Engineer: How does a nanobody grip a mostly helical surface where acidic and basic side chains sit among greasy ones? The target is the bacterial UPF0251 protein C0613_03205.

Its sequence is: MPRPKKKRCCKGTFAGKAFKPTQIPMDELTKTNLFDDEVEALRLCDVEGHTQEQAGRLMGVSRGTVQRILTSARKKTASAIVHGEALILTDS

The starting nanobody is: QVQLQESGGGLVQAGGSLRLSCAASGNTSGIAAMGWYRQAPGKEREFVAGIFSSRTDYADSVKGRFTISRDNAKNTVYLQMNSLKPEDTAVYYCAAYKSLTRTQYWGQGTQVTVSS

Modelled complex:
């Protein structure tokens, strides 16, 4: 008989979303928060192809701030892939 | 679906101060960003100040003189403008952004005139 899996989520564990390597428990992983502005900048610039200036106009920040947010977001995402870290999407 | 109403504009002498308000009404859930832009005659609209999530940002030309703040309970954003200069003369527009629908909303603008 299948044993019900323990719900380990959670609850305050993930802000609804996380990306991690398989087969390693979350509590054994280095965790990096990817914040709302970082996710939005990635979506606008890297997924949808907006310029940083266009993204700034939508997000209510300067182009220079979009560049800084993108630099941080890209580094966090790449590091998670390269080093096997968990990305925690923070939506609160 | 979102209406934005600016207020607080007017005529002020150089060195003076004004406080702009922008109240959002209608379907305001999901507003991720609010901010201020301005347009002087014959010029393109330019970014002044904004709040996205917890991040605030300012154009270099107003940094140190202008302060943006938000009252989430009232869905209102404020722009405190100190040490005003004639080059700050413009129509100031409020904008709001919903990231999930990628929809941007604009107010009708409020005139700020700084006399020398």
């Amino acid at each position: 008989m299948p044993r019900p899996k323990k719900k380990r989520c959670c609850k305050g564990t993930f802000a609804g979303k996380a990306f991690k390597p398989t087969q390693i428990p979350m509590d054994e992983l280095t965790k990096t928060n990817l914040f709302d502005d970082e996710v939005e900048a990635l979506r606008l610039c890297d997924v949808e192809g907006h310029t940083q200036e266009q993204a700034g106009r939508l997000m209510g920040v300067s182009r220079g701030t979009v560049q800084r947010i993108l630099t941080s977001a890209r580094k966090k995402t790449a590091s998670a892939i390269v080093h096997g870290e968990a990305l925690i999407l923070t939506d609160s | 679906q979102v209406q934005l109403q600016e207020s607080g504009g007017g005529l002020v002498q150089a060195g003076g101060s004004l406080r702009l308000s922008c109240a959002a009404s209608g379907n305001t859930s999901g507003i991720a960003a609010m901010g201020w832009y301005r347009q002087a005659p014959g010029k393109e609209r330019e970014f002044v100040a904004g709040i996205f999530s917890s991040r605030t940002d300012y154009a270099d030309s107003v940094k140190g003189r202008f302060t943006i703040s938000r009252d989430n309970a009232k869905n209102t954003v404020y722009l405190q403008m100190n040490s005003l200069k004639p080059e700050d003369t413009a129509v100031y527009y409020c904008a709001a952004y919903k990231s999930l629908t990628r929809t941007q909303y604009w107010g009708q603008g409020t005139q700020v005139t700084v006399s020398s």

Analyst: It has to suit both kinds of chemistry at close quarters. Every structure and outcome here is computed, with no assay behind it. Numbering runs sequentially along each chain, without an antibody scheme.

Engineer: Take R to I at position 102, in CDR3. The arginine forms a salt bridge with target E48 but lies against target R43. Does the substitution improve or spoil binding?

Analyst: It is predicted to improve it greatly, and becomes the current lead. I102 packs against target R43, L44 and E48. Removing a repulsion and adding nonpolar contact probably outweigh the lost salt bridge.

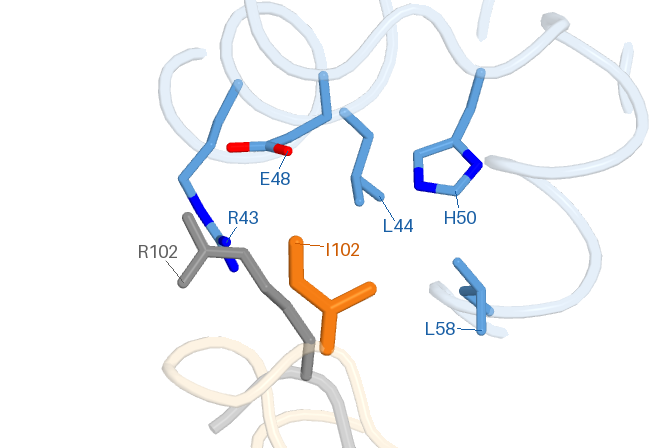
R to I at position 102 near target R43, L44 and E48, with the old side chain gray, the new one orange and target residues blue. Here and below, any dashes link polar atoms that lie close in one sampled model; the discussion ignores those that don't recur across predictions.

Engineer: In CDR2, S53 hydrogen-bonds to target D36. Does S to R at position 53 weaken or strengthen the grip?

Analyst: Neither; the predicted grip is essentially unchanged, so the lead stays. R53 makes a salt bridge with D36, but binder F52 loses contact with that aspartate, perhaps cancelling the gain.

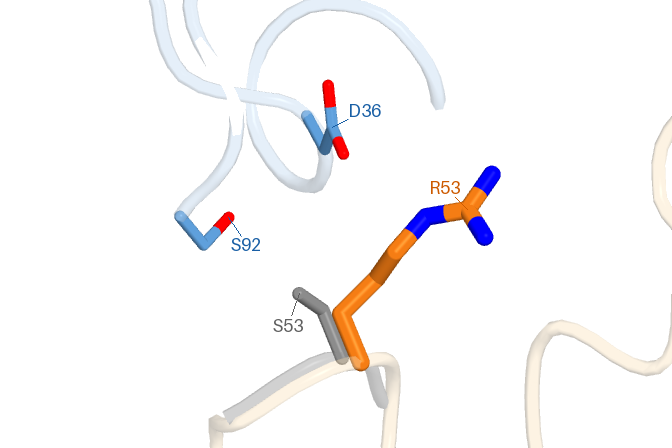
S to R at position 53, with target D36 and S92.

Engineer: Consider S to N at position 54, Y to T at 97 and Q to L at 104. S54 grazes target S92, Y97 hydrogen-bonds to target E40 and touches L58, and Q104 meets target L58 and the R57 backbone. Is this mutant preferred?

Analyst: No, the current lead is predicted to bind far better. The mutant has no reliable pose. Losing the tyrosine's contacts is a plausible cause, though it isn't isolated.

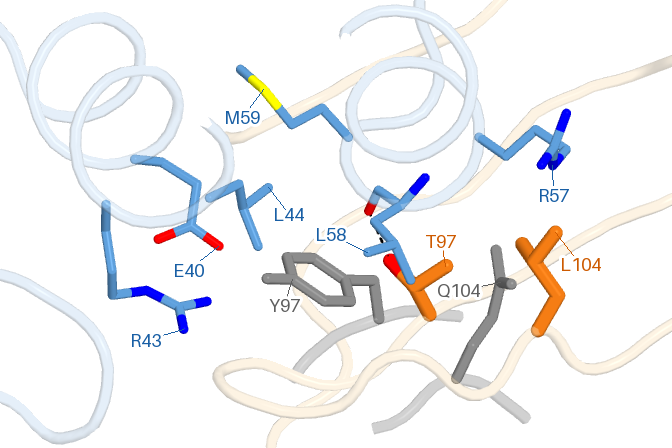
Y to T at position 97 and Q to L at 104, near target E40, R57 and L58.

Engineer: Is I to L at position 102, against target R43, L44 and E48, likely to make the binder stickier?

Analyst: No, it is predicted to be less sticky. Leucine keeps R43 and E48 but misses L44, suggesting that shape matters as well as greasiness.

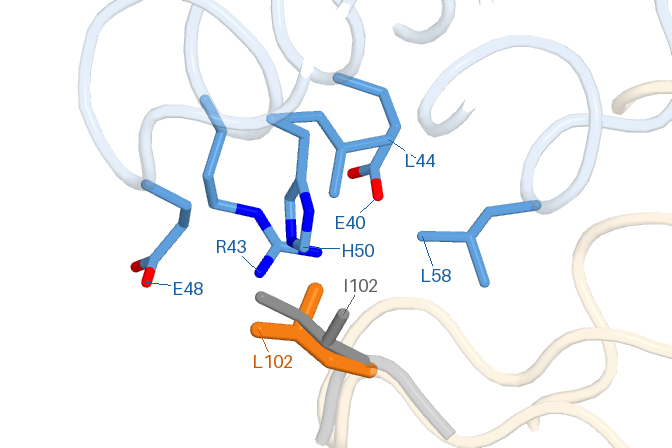
I to L at position 102, with target R43, L44 and E48.

Engineer: Do S to G at position 53, T to I at 56 and T to E at 103 help or hurt? Only S53 has a steady contact, with target D36.

Analyst: They seem to do neither in the prediction, and aren't kept. None of the new residues holds a contact, so the serine's hydrogen bond looks dispensable.

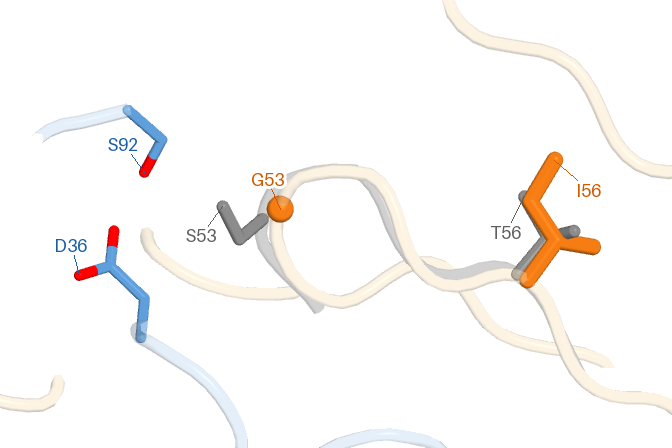
S to G at position 53 and T to I at 56, with target D36 and S92.

Engineer: What happens to the grip with G to L at position 50, L to I at 100 and Q to S at 104? G50 and L100 brush target G60 and R43 respectively; Q104 bonds to the target's R57 backbone.

Analyst: The predicted grip weakens sharply, leaving no dependable pose. Leucine may not fit where glycine sat, but any of the three could contribute.

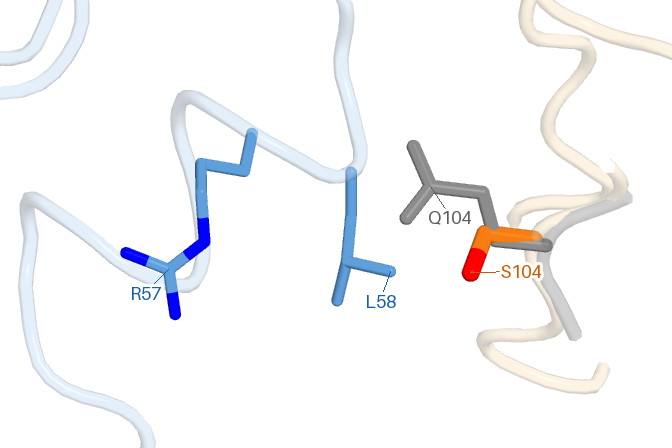
Q to S at position 104, laid onto the earlier design's pose beside target R57 and L58.

Engineer: Binder D57 hydrogen-bonds to target S62 and T65 and rests on V61. Would D to Y at position 57 be preferred?

Analyst: No, the current lead is far ahead in predicted binding, and the mutant finds no convincing placement. A bulky ring probably cannot reproduce the compact carboxylate's hydrogen bonds.

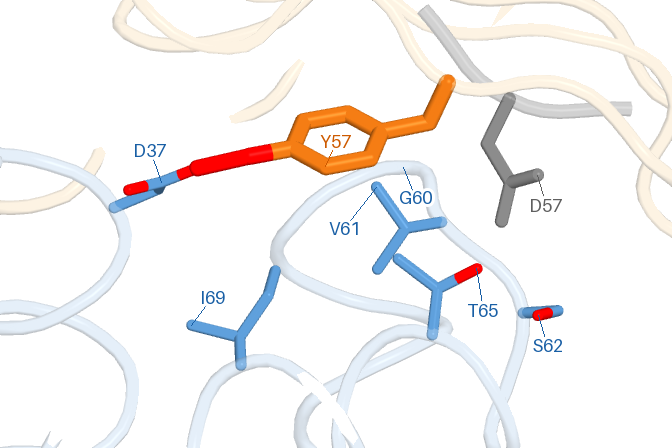
D to Y at position 57, with target V61, S62 and T65.

Engineer: Is it stickier with S to N at position 53, S to G at 54 and Y to G at 97? The old residues meet target D36, S92, and E40 with L58, respectively.

Analyst: No, it is expected to be far less sticky, with no trustworthy pose. Losing Y97 is again a suspect, again with other changes alongside.

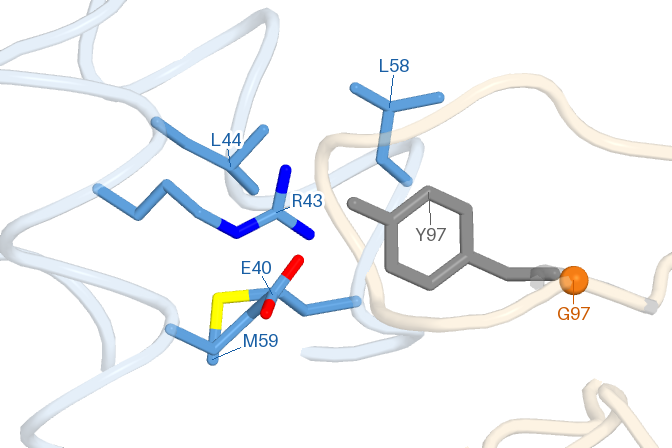
Y to G at position 97, laid onto the earlier design's pose near target E40 and L58.

Engineer: Does Q to L at position 104 alone, where glutamine meets target L58 and the R57 backbone, improve or spoil binding?

Analyst: Neither, by prediction, so the lead stands. Leucine only skims both, and binder Y37 stops packing on R57. In possible compensation, binder I102 reaches target L58 and S53 bonds to target S92.

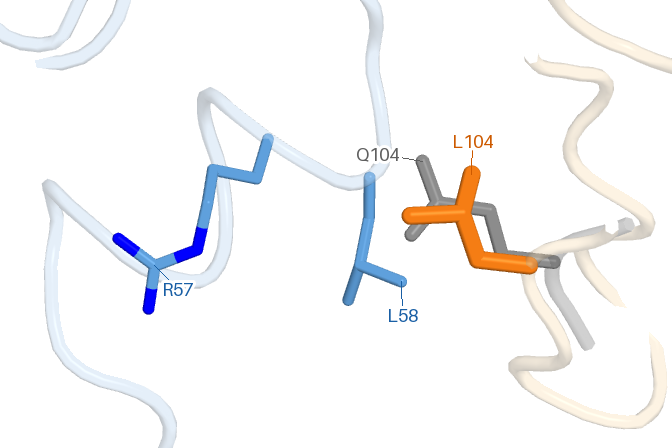
Q to L at position 104, with target R57 and L58.

Engineer: The backbone of S99 in CDR3 hydrogen-bonds to target R43. How does S to W at position 99 affect the grip?

Analyst: It weakens it drastically in the model, and no credible pose remains. The indole is probably too large for this spot.

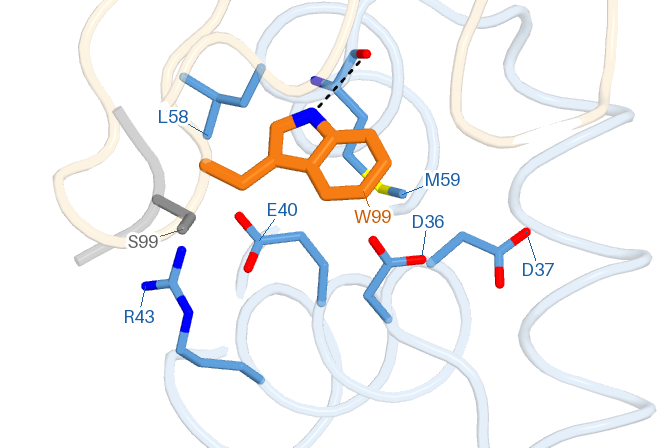
S to W at position 99, with target E40 and R43.

Engineer: Would S to R at position 53 with T to S at 103 be preferred? S53 bonds to target D36; T103 has no steady partner.

Analyst: No, neither design is predicted to bind better, so the lead remains. R53 again pairs with D36 to no evident benefit, and S103 makes no lasting contact.

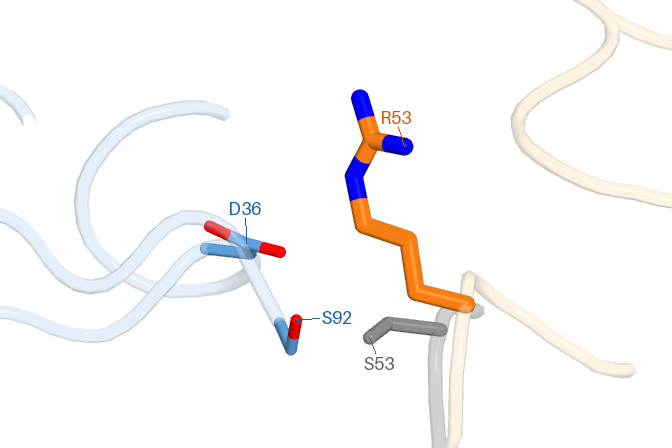
S to R at position 53, with target D36 and S92.

Engineer: Take A to L at position 33 in CDR1, R to I at 55 and Y to W at 97. A33 touches target M59, R55 pairs with target D37, and Y97 bonds to target E40. Likely stickier?

Analyst: No, predicted to be much less sticky, without a settled pose. A salt bridge and a hydroxyl disappear while bulk is added, so the causes can't be separated.

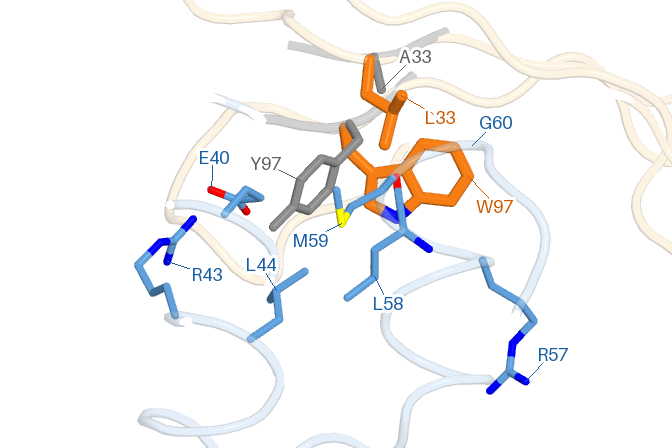
Y to W at position 97 and A to L at 33, laid onto the earlier design's pose near target E40, L58 and M59.

Engineer: Do S to R at position 53, L to R at 100 and Q to L at 104 improve or spoil binding? The old residues meet target D36, R43 (faintly), and R57 with L58.

Analyst: They are predicted to improve it, and all three enter the current lead. R53 pairs with D36, L104 and I102 pack on L58, and binder S99 gains hydrogen bonds to target E40 and R43. R100 hardly touches R43. The substitutions at 53 and 104 were neutral alone, so either R100 or the combination may be responsible.

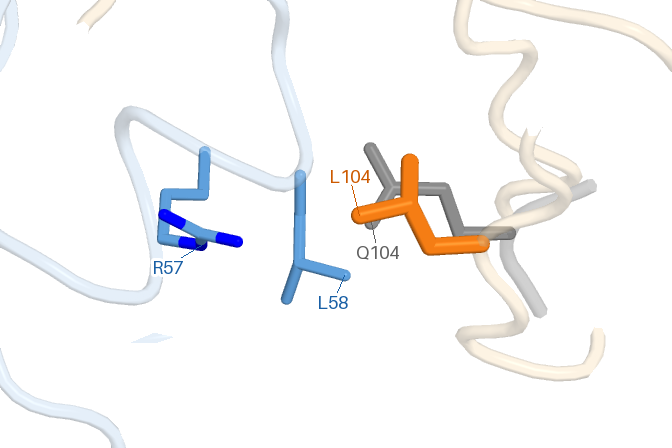
Q to L at position 104, with target R57 and L58.

Engineer: What about the grip with A to G at position 33 and I to L at 102? A33 touches target M59; I102 covers target R43, L44, E48 and L58.

Analyst: It is computed to weaken greatly. G33 loses M59, L102 loses L44 and L58, and S99's new hydrogen bonds vanish. Thinner packing at both positions probably contributes.

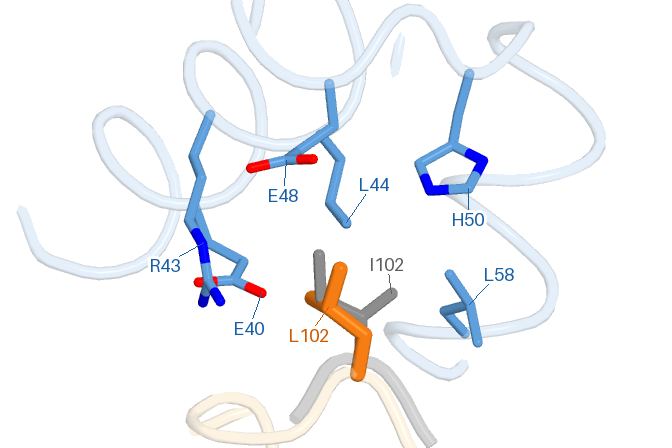
I to L at position 102, with target R43, L44, E48 and L58.

Engineer: Consider F to Y at position 52, D to S at 57 and S to P at 99. F52 lies on target D37, E40 and M59, D57 bonds to target S62 and T65, and S99 to target E40 and R43. Preferred?

Analyst: No, the current lead is predicted to bind far better; this mutant has no reliable pose. Two hydrogen-bonding positions change at once, and the added hydroxyl at 52 can't be judged separately.

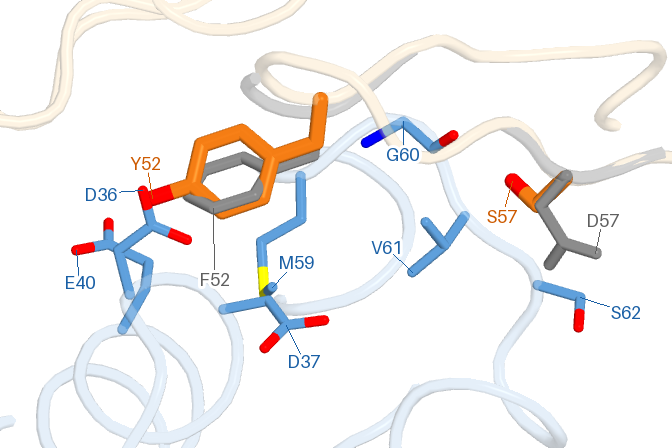
D to S at position 57 and F to Y at 52, laid onto the earlier design's pose near target E40, M59 and S62.

Engineer: Are A to M at position 33 and T to I at 56 likely to make it stickier? A33 touches target M59, while T56 has no steady contact.

Analyst: Yes, predicted stickier, and both join the current lead. M33 spans target M59 and G60, though binder I102 slips off target L58. I56 makes no steady contact, so methionine's reach is the likelier explanation, although it isn't isolated.

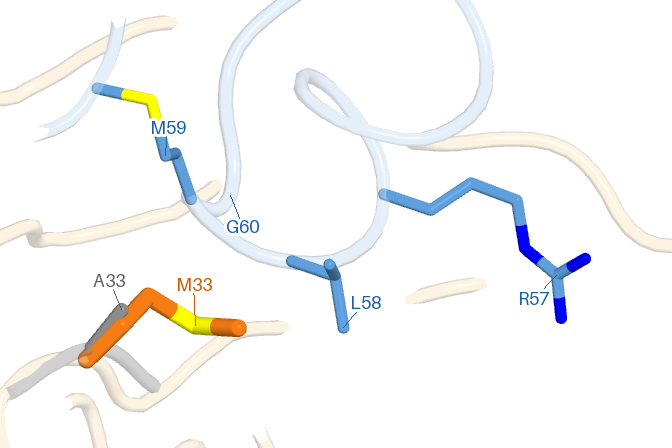
A to M at position 33, with target M59 and G60.

Engineer: Do I to V at position 51, R to L at 53 and S to N at 54 help or hurt? I51 and S54 graze target G60 and S92 respectively; R53 pairs with target D36.

Analyst: They tend to spoil predicted binding. V51 still grazes G60 and N54 bonds to the S92 backbone, but L53 merely rests on D36. The lost salt bridge may matter in this background.

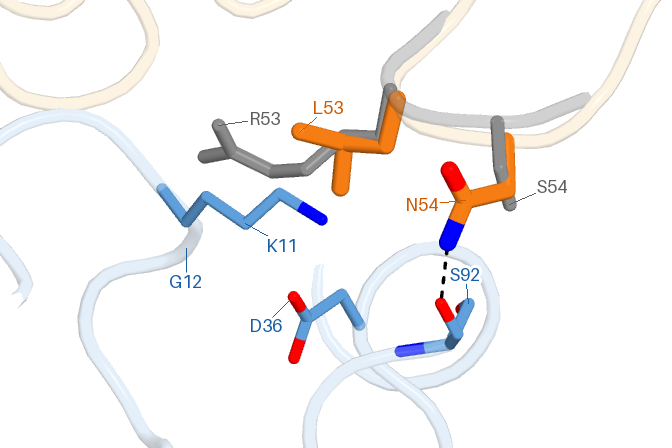
R to L at position 53 and S to N at 54, with target D36 and S92.

Engineer: Does S to Y at position 99, where serine hydrogen-bonds to target E40 and R43, weaken or strengthen the grip?

Analyst: It weakens the predicted grip severely. Tyrosine packs on both and keeps the backbone bond to R43, but loses the side-chain bonds. As with tryptophan, a large ring seems unsuitable here.

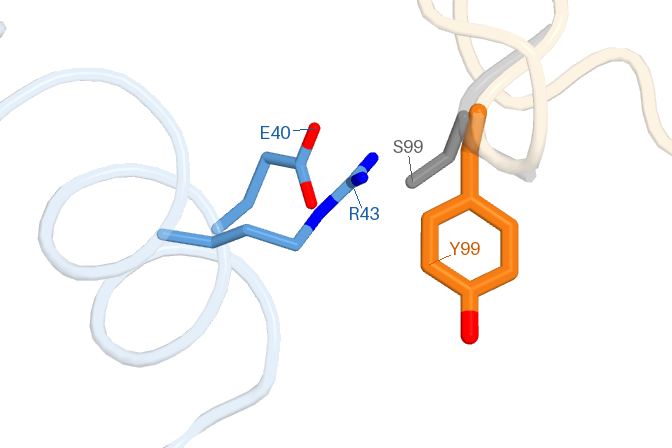
S to Y at position 99, with target E40 and R43.

Engineer: Which design comes out best overall?

Analyst: The one carrying M33, R53, I56, R100, I102 and L104, predicted to bind far better than the start, with a confidently modelled interface.

Its sequence is: QVQLQESGGGLVQAGGSLRLSCAASGNTSGIAMMGWYRQAPGKEREFVAGIFRSRIDYADSVKGRFTISRDNAKNTVYLQMNSLKPEDTAVYYCAAYKSRTITLYWGQGTQVTVSS

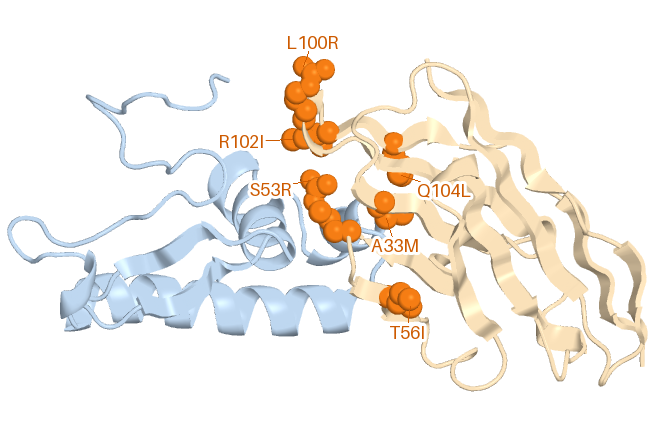
The final complex, target pale blue and binder pale orange, with side chains that differ from the start as orange spheres.

Engineer: So what does this target want from a binder?

Analyst: The predictions favor nonpolar packing alongside compact hydrogen-bonding residues. The clearest preferences are isoleucine at binder position 102 against target R43, L44 and E48, aspartate at 57 for target S62 and T65, and serine at 99 for target E40 and R43.

With less direct support, they favor methionine at 33 over target M59 and G60, tyrosine at 97 beside target E40 and L58, and arginines at 53 and 55 facing target D36 and D37. Binder F52, L104 and framework Y37 and F47 complete the modelled packing.

They disfavor arginine or leucine at 102, bulky rings at 57 or 99, and probably any replacement of Y97.